# Residue changes at the interface between a minibinder and an endonuclease VII domain-containing protein

The surface covered by the minibinder is mostly helical, with a strand and a short helix at one edge. It belongs to an endonuclease VII domain-containing protein from unclassified Streptomyces, and the sequence shown may be one domain of it. All structures and outcomes described here are computed, not measured in the laboratory.

Target sequence: MQEALTPELDRRCGNPECNAALGQDTRQKYCKPKCRDRATYLRRGGKEFVYARSIENLYGVSVDEYTARMQAQGGRCAVCRDEPEEGKRLHVDHNHASGAVRDLLCRWCNYALGNAKDSPSRLRAMADYLERHQR

Starting binder sequence: MIDLEKEVLKIMDKSGVKFTDDESIELYIIGMNAELIIEHRNLSEKEKEKLVKKALKKVKKLIKEIKKKKQ

A model of the two together, with the target as the first chain:
């Protein structure tokens, strides 16, 4: 019974997240346009590819340059020298006034510089405050 | 926090436009730019919401331009 009713073709939507069965038109690669656009995203490298393009767009730092900076820093934050959290990348730090790219920082050091308004005197005052209260 | 990757795809789908690979990726990049800014800066929830709205507005504007060129 199943042999007579089971088609030989097992064609699936080209979006790996969808997996819907396709019809008889062999030129149909996706069940719907949304799946084509999603499949394009995934095929091009997904989030990692778009992330790399966005870093270049925002900061002018290519993937190769990012990698070279990461290697030069030993994979560690330029400030605290901690490794980034598992599965995370070091952030591209930049001078907020000039826009110039500096080094790669962990999230926490990046936030600290921003909250201190890139002010060395403010950061020194914060450090002095903490030292006064170490008891 | 809104998932910009999914929101961009949703807007693309609602548009009815058949995008080239390059057009598709450009639209996704608009969403990712906003996500990077939110990730890299210590922003208030109001500021994050404003950036999300601005990004989605840019996506819709670019889709309109793409649609016009195809007609």
């Amino acid at each position: 019974m199943q042999e007579a009713l089971t088609p030989e073709l097992d064609r699936r939507c080209g979006n790996p997240e969808c997996n819907a069965a396709l019809g008889q038109d062999t030129r149909q690669k996706y069940c719907k346009p949304k799946c084509r656009d999603r499949a394009t995203y995934l095929r091009r490298g997904g989030k990692e590819f778009v992330y790399a393009r966005s870093i270049e767009n925002l900061y002018g730092v290519s993937v190769d340059e990012y990698t070279a900076r990461m290697q030069a820093q030993g994979g560690r934050c330029a400030v605290c020298r901690d490794e980034p959290e598992e599965g995370k990348r070091l952030h591209v730090d930049h001078n907020h006034a000039s826009g110039a790219v500096r080094d790669l920082l962990c999230r926490w050091c990046n936030y600290a510089l921003g909250n201190a308004k890139d002010s060395p005197s403010r950061l020194r005052a914060m450090a002095d405050y903490l030292e006064r209260h170490q008891r | 926090m809104i998932d910009l990757e999914k929101e961009v795809l949703k807007i693309m789908d609602k548009s009815g436009v058949k995008f080239t690979d390059d057009e598709s990726i450009e639209l996704y990049i608009i969403g990712m730019n906003a996500e990077l800014i939110i990730e890299h800066r210590n922003l208030s929830e109001k500021e994050k919401e404003k950036l999300v709205k601005k990004a989605l507005k840019k996506v819709k504007k670019l889709i309109k331009e793409i649609k016009k060129k195809k007609q």

The target surface combines basic residues (K34, R36, R38, R44, K47, R53) with a nonpolar and aromatic patch (Y41, F49, V50, Y51, I55, L58). Polar and aromatic residues (Y59, H91, N110, Y111, N115) line its far edge. The modelled binder is a pair of helices. In helix 1, E5 forms a salt bridge with target R38, and L9, M12 and D13 lie against K34, D37 and R38. In helix 2, D22 and E35 pair with target R44 and K47, while I25, Y28, I29, M32 and L36 cover the nonpolar patch. H40 and N42 reach the far edge.

The starting design is the first running best. Each trial applies its mutations to the running best, and they are carried forward only if the complex is predicted to improve.

Trial 1. The mutations are F19W + E39K. F19, in the loop between the helices, makes only slight contact with target R36 and D37. E39, near the end of helix 2, rests on H91, and its backbone hydrogen-bonds to Y111. The pair is predicted to strongly destabilize the complex, and the running best stands. The binder can no longer be placed with confidence, so no new contacts can be described. Replacing an acid with a base at position 39 may contribute, but the trial does not separate the two mutations.

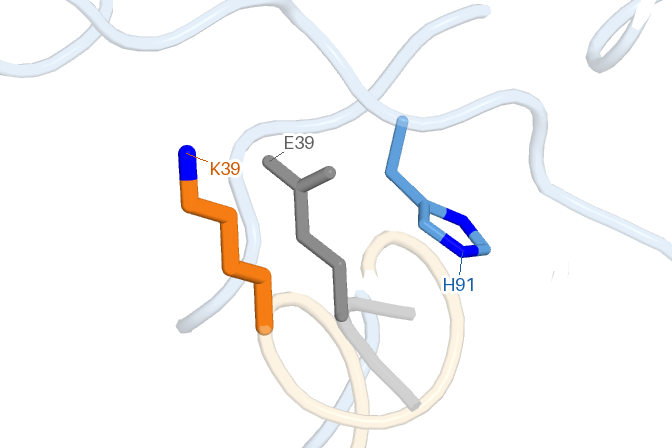
Close-up of E39K, with the old side chain in gray, the new one in orange and target residue H91 in blue. Dashes in these pictures mark polar contacts in a single prediction; the text follows the consensus of the predictions, so the two can differ.

Trial 2. Four mutations are combined: D21S + N33F + H40N + R41Y. D21 forms a salt bridge with target R43 and a hydrogen bond with T40. N33 hydrogen-bonds to S54 and N57 and lies against L58. H40 contacts Y59 and H91 through hydrogen bonds and packing, and its backbone bonds to N110. R41 only grazes H94 and Y111. Together the changes are predicted to destabilize the complex by a large margin, so none is kept. The new placement is unreliable. One likely factor is N33F, since phenylalanine's side chain cannot replace the hydrogen bonds of asparagine.

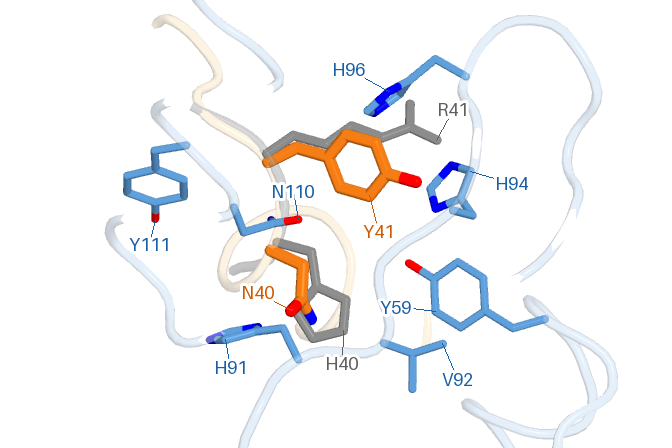
Close-up of H40N and R41Y, laid onto the earlier design's pose, with target residues including Y59, H91, H94, N110 and Y111.

Trial 3. Here the running best receives Y28P + L36F + R41H + N42H. Y28 packs against target Y41 and V50 in mid-helix, and L36 sits among Y51, S54, I55 and L58. R41 has marginal contact with H94 and Y111, while N42 touches Y111 and hydrogen-bonds to N115. This combination, too, is predicted to strongly destabilize the complex, and the running best is unchanged. The model offers no dependable arrangement for the new side chains. Proline fits poorly inside a helix, so Y28P is a plausible contributor, though not an isolated one.

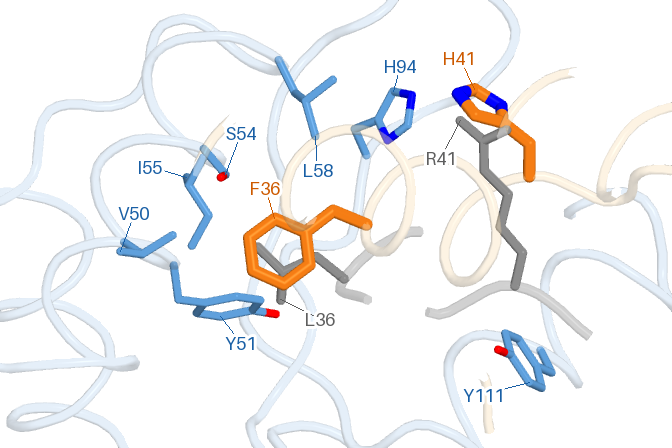
Close-up of L36F and R41H, with target residues V50, Y51, S54, I55, L58, H94 and Y111.

Trial 4. The set is E5D + M12E + K18R + E39P. E5 forms a salt bridge with target R38 and a hydrogen bond with Y41. M12 packs on D37, K18 lies loosely near R36, and E39 contacts H91 as well as bonding to Y111 through its backbone. The predicted effect is again to destabilize the complex strongly, and all four mutations are dropped. No trustworthy contacts remain to compare. M12E would put a second negative charge beside D37, which may be part of the cause.

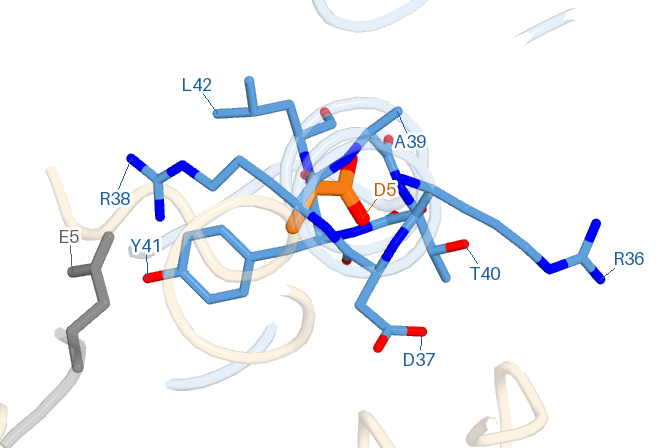
Close-up of E5D, laid onto the earlier design's pose, with target residues R36, D37, R38, A39, T40, Y41 and L42.

Trial 5. Two mutations are made, L36I + N42Q. L36 fills the space among target Y51, S54, I55 and L58; N42, in the loop after helix 2, packs on Y111 and hydrogen-bonds to N115. The pair is predicted to stabilize the complex, and the design carrying both becomes the running best. I36 and Q42 keep every contact of the residues they replace, and K18 now packs on R36. Both swaps preserve side-chain character, which may explain why the contacts survive, but not why the prediction improves.

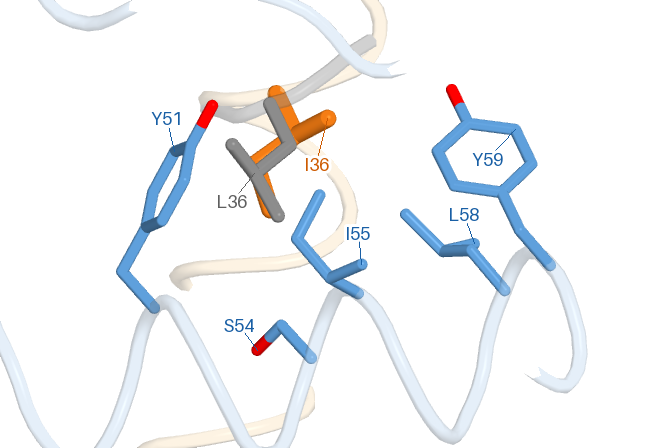
Close-up of L36I, with target residues Y51, S54, I55, L58 and Y59.

Trial 6. The new running best is given S24G + I29L. S24, early in helix 2, has slight contact with target D37 and T40, and I29 packs on R53 and N57. The change is predicted to strongly destabilize the complex, and the running best remains. L29 now rests on V50, R53 and S54, whereas G24 has no lasting contact. Elsewhere, L9 loses its packing on D37, Y28 its hydrogen bond to the D37 backbone, and N33 its bond to N57. Glycine has no side chain with which to cover D37 and T40, a possible part of the loss.

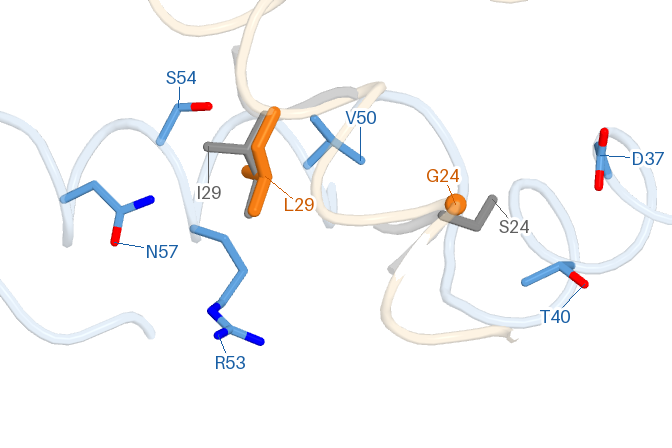
Close-up of S24G and I29L, with target residues D37, T40, V50, R53, S54 and N57.

Trial 7. The mutations are D13Q + I29T. D13, at the end of helix 1, packs on target K34; I29 packs on R53 and N57. Together they are predicted to destabilize the complex, plainly but less severely than the previous pair, and neither is retained. Q13 still packs on K34, while T29 touches only S54. I25 gains contact with R53 and I37 with L58, but L9 loses K34 and D37, and M12 loses D37. Threonine is smaller and more polar than isoleucine, so it probably covers this surface less well.

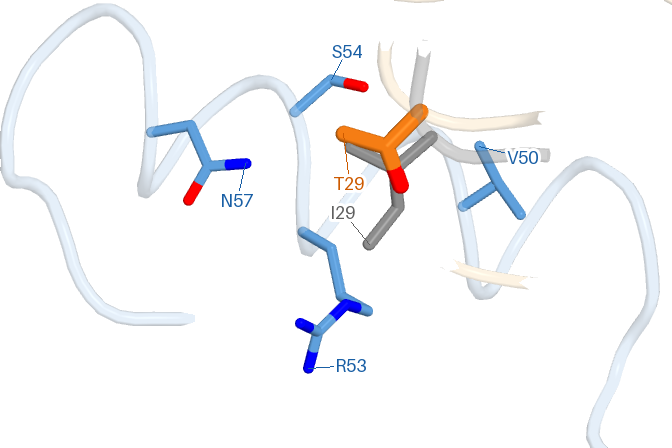
Close-up of I29T, with target residues V50, R53, S54 and N57.

Trial 8. L9R + I29E + I36F + I38M are introduced together. L9 packs on target K34, D37 and R38, I29 on R53 and N57, and I36 on Y51, S54, I55 and L58; I38 barely reaches Y111. The outcome is a large predicted loss: the set is predicted to strongly destabilize the complex, and the running best holds. The model does not settle on a reliable pose. L9R brings a positive charge close to K34 and R38, where repulsion is likely to be one of several problems.

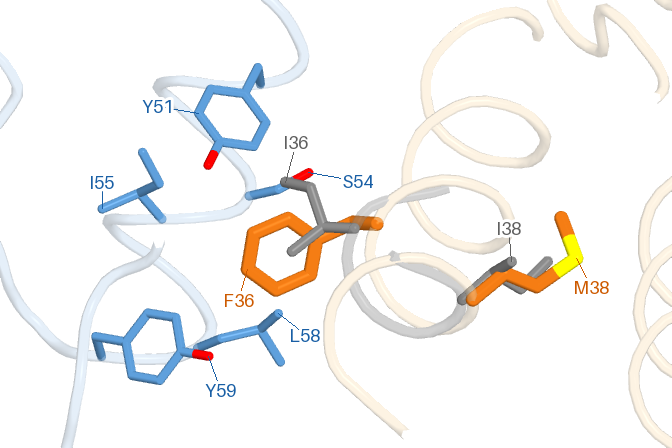
Close-up of I36F and I38M, with target residues Y51, S54, I55, L58 and Y59.

Trial 9. The pair tested is I29Y + E39V. I29 packs on target R53 and N57, while E39 now contributes only its backbone hydrogen bond to Y111. These mutations are predicted to strongly destabilize the complex and are not carried forward. Confidence in the binding pose is lost, leaving no contacts to interpret. Tyrosine is considerably bulkier than isoleucine and may not fit at position 29, but E39V could matter equally.

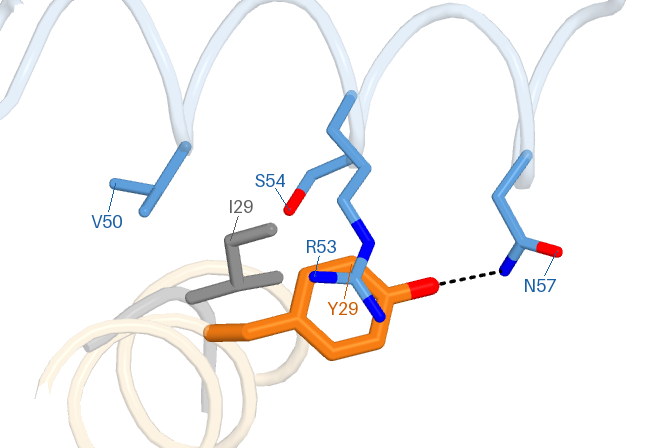
Close-up of I29Y, with target residues V50, R53, S54 and N57.

Trial 10. The running best takes D13Q + S24H + Y28A + N33Q. D13 packs on target K34, and S24 lightly touches D37 and T40. Y28 packs on Y41 and V50 and hydrogen-bonds to the D37 backbone; N33 bonds to S54 and N57 and packs on L58. The four are predicted to destabilize the complex clearly, though not among the most severe losses, and the running best stays. The binder shifts. Q13 and H24 lack steady contacts, A28 keeps only V50, and Q33 retains N57, S54 and L58. D21 gains a salt bridge with R38 and I37 packs on L58, but E5 loses both R38 and Y41. Alanine's lack of an aromatic ring may weaken the hold on Y41.

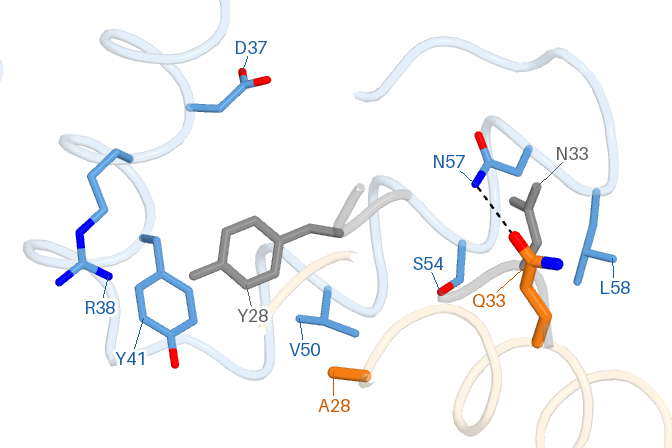
Close-up of Y28A and N33Q, with target residues D37, R38, Y41, V50, S54, N57 and L58.

Trial 11. This trial combines D21L + N33T + E35L + E39K. D21 forms a salt bridge with target R43 and bonds to T40, and N33 bonds to S54 and N57 and packs on L58. E35 forms a salt bridge with K47, and E39 bonds to Y111 through its backbone. The combination is predicted to strongly destabilize the complex, and nothing is kept. In a shifted pose, L21 packs on T40 and Y41, T33 retains only L58, L35 has no steady contact, and K39 barely meets H91 and Y111. E5 also loses R38 and Y41. Removing acids that face R43 and K47 probably costs favorable charge pairing.

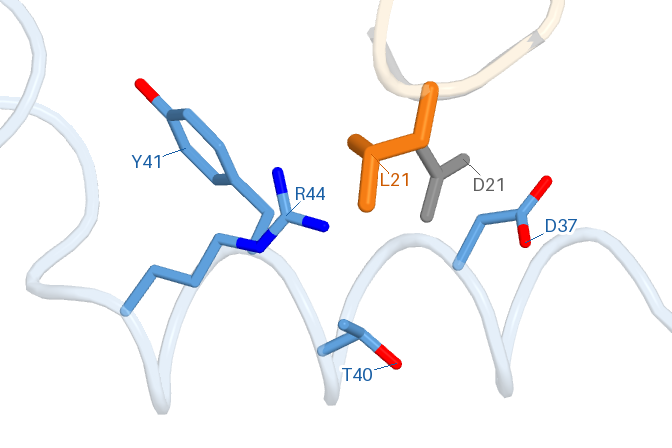
Close-up of D21L, with the old binder laid onto the new pose and target residues D37, T40, Y41 and R44.

Trial 12. The mutations are D13L + K18R + F19Y + H40F. D13 packs on target K34, K18 on R36, and F19 makes slight contact with R36 and D37. H40 hydrogen-bonds to Y59, packs on Y59 and H91, and bonds to N110 through its backbone. Overall the set is predicted to destabilize the complex strongly, leaving the running best in place. Its pose is too uncertain to yield contacts. Phenylalanine's side chain cannot make the hydrogen bond that H40 makes to Y59, which may account for some of the loss.

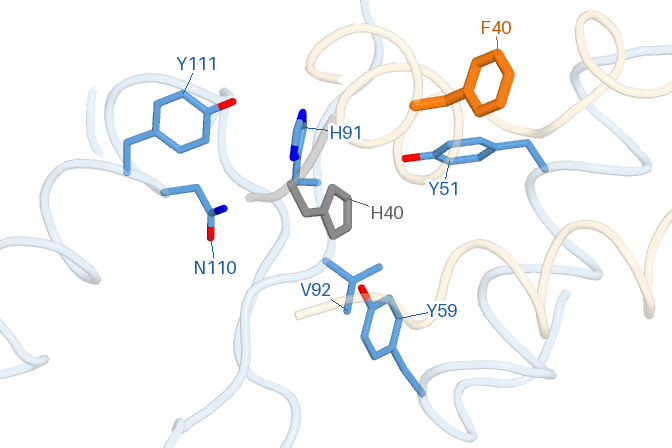
Close-up of H40F, laid onto the earlier design's pose, with target residues Y51, Y59, H91, V92, N110 and Y111.

Trial 13. D13E + E39R are made together. D13 packs on target K34, and E39 bonds to Y111 through its backbone. The two are predicted to strongly destabilize the complex, so the running best is retained. Neither new side chain can be placed confidently. D13E preserves charge while E39R reverses it, making position 39 the likelier source of trouble, though this is not isolated.

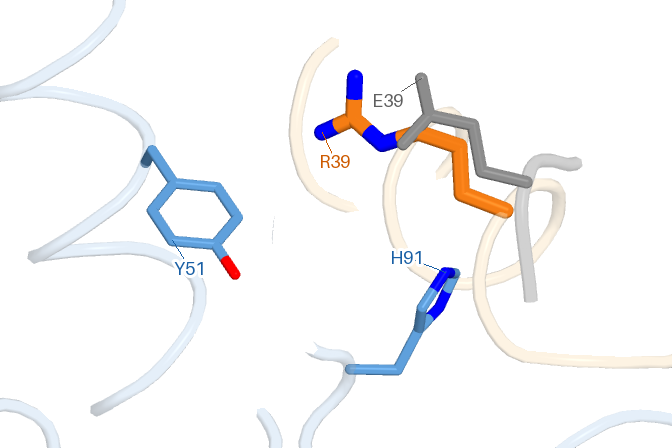
Close-up of E39R, with target residues Y51 and H91.

Trial 14. Four mutations are combined: K18R + S24I + N33D + H40Q. K18 packs on target R36, and S24 lightly touches D37 and T40. N33 bonds to S54 and N57 and packs on L58. H40 bonds to Y59, packs on Y59 and H91, and bonds to N110 through its backbone. The set is predicted to stabilize the complex, and all four mutations enter the running best. I24 packs on D37 and T40. D33 keeps S54 and L58 but not N57, and Q40 keeps both hydrogen bonds and H91. I25 gains Y41 and V50, and I29 gains V50. Against this, R18 places like charge near R36, L9 and Y28 lose contacts with D37, and D21 loses its bond to T40. The larger nonpolar side chain of I24 may help through added packing.

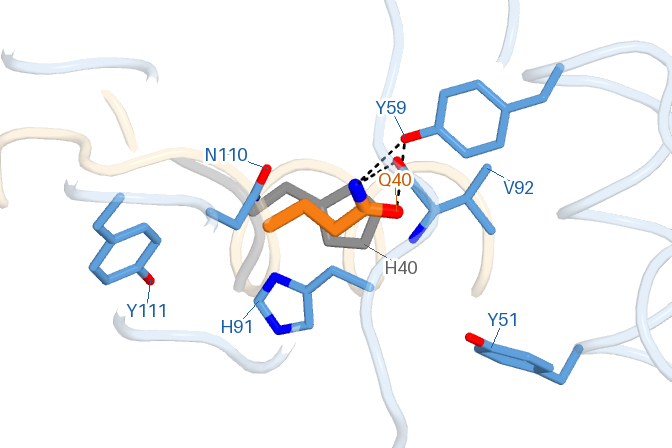
Close-up of H40Q, with target residues Y51, Y59, H91, V92, N110 and Y111.

Trial 15. The latest running best receives F19D + Q40N. The F19 backbone hydrogen-bonds to target R36; Q40 bonds to Y59, packs on H91, and bonds to N110 through its backbone. This pair is predicted to strongly destabilize the complex and is rejected. The binder moves: N40 now lies by R36, with hydrogen bonds to D37 and T40, and D19 barely touches Y59. E5 loses its salt bridge with R38 and its packing on Y41, and L9 loses R38. Asparagine is shorter than glutamine, so it may fail to hold the original contacts at the far edge.

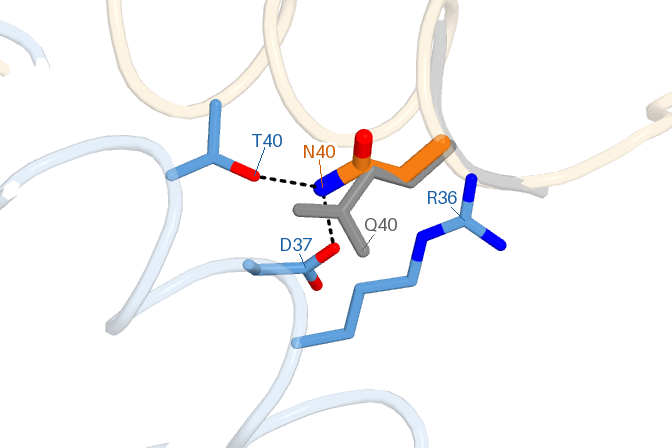
Close-up of Q40N, with the old binder laid onto the new pose and target residues R36, D37 and T40.

Trial 16. The set is F19Q + I24Q + Q40R + Q42Y. F19 bonds to target R36 through its backbone, and I24 packs on D37 and T40. Q40 contacts Y59, H91 and N110, while Q42 packs on Y111 and hydrogen-bonds to N115. Predicted to destabilize the complex by a large margin, the set leaves the running best as it was. No firm binding arrangement emerges. I24Q replaces a nonpolar side chain with a polar one and may sacrifice useful packing, but three other changes accompany it.

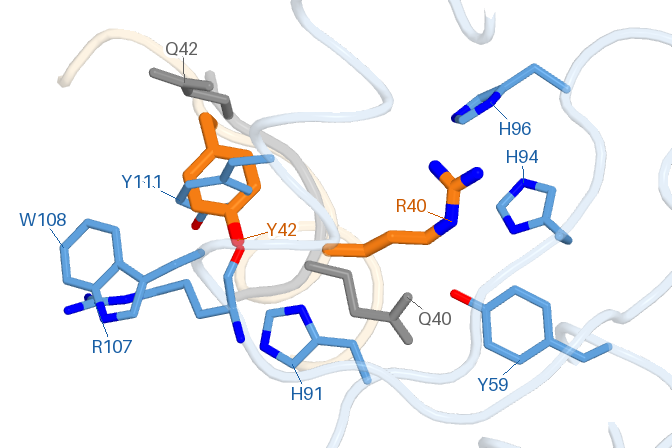
Close-up of Q40R and Q42Y, laid onto the earlier design's pose, with target residues including Y59, H91, H94, R107, W108 and Y111.

Trial 17. The mutations are I24H + D33F + Q40S + Q42W. I24 packs on target D37 and T40, and D33 bonds to S54 and packs on L58. Q40 reaches Y59, H91 and N110; Q42 reaches Y111 and N115. Together they are predicted to strongly destabilize the complex, and the running best is kept. The new contacts cannot be assigned reliably. D33F removes a side chain able to hydrogen-bond to S54, one probable weakness among four.

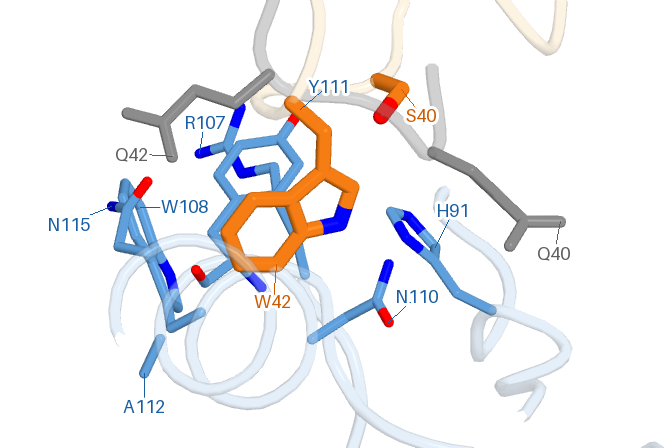
Close-up of Q40S and Q42W, laid onto the earlier design's pose, with target residues including H91, W108, N110, Y111 and N115.

The overall best is therefore the design from trial 14, which carries K18R + S24I + N33D + L36I + H40Q + N42Q. Relative to the starting design, these mutations are together predicted to stabilize the complex strongly.

Final binder sequence: MIDLEKEVLKIMDKSGVRFTDDEIIELYIIGMDAEIIIEQRQLSEKEKEKLVKKALKKVKKLIKEIKKKKQ

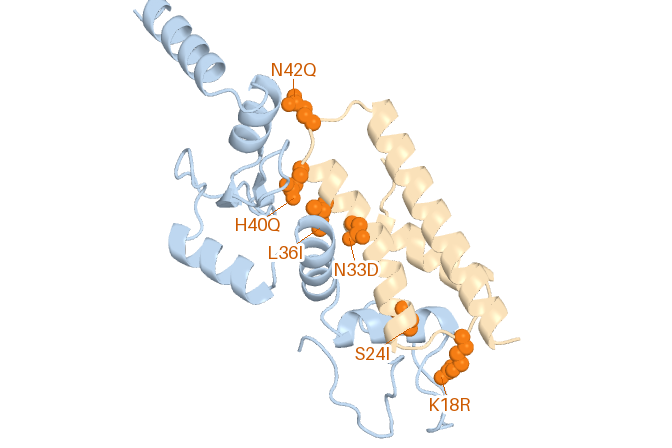
The whole final complex, with the target in pale blue, the binder in pale orange and the side chains that differ from the start as orange spheres.

What the predictions favor is a binder whose second helix covers the target's nonpolar patch while acids meet its basic rim. Positions 25, 28, 29, 32 and 36 carry the central packing. Isoleucine is retained at 29, where leucine, threonine, glutamate and tyrosine all appear in losing combinations. Leucine and isoleucine both suit 36; phenylalanine occurs only in losing sets. At 24, isoleucine accompanies a gain, while glycine, histidine and glutamine accompany losses.

Acids at 5, 22 and 35 pair with R38, R44 and K47 and are sensible to keep, although D22 is never varied. Position 33 favors a small polar residue, asparagine or aspartate, that bonds to S54. At the far edge, histidine or glutamine suits 40, and asparagine or glutamine suits 42, where each bonds to N115. Glutamate is best left at 39, since lysine, arginine, valine and proline all coincide with losses.

Proline within helix 2, aromatic replacements at 33, 36 and 42, and a positive charge at position 9 near K34 and R38 are best avoided. R18 shows that a like charge near R36 can be tolerated in a favorable set. Every trial changes several residues at once, so these preferences describe combinations, and the share owed to any single mutation remains uncertain.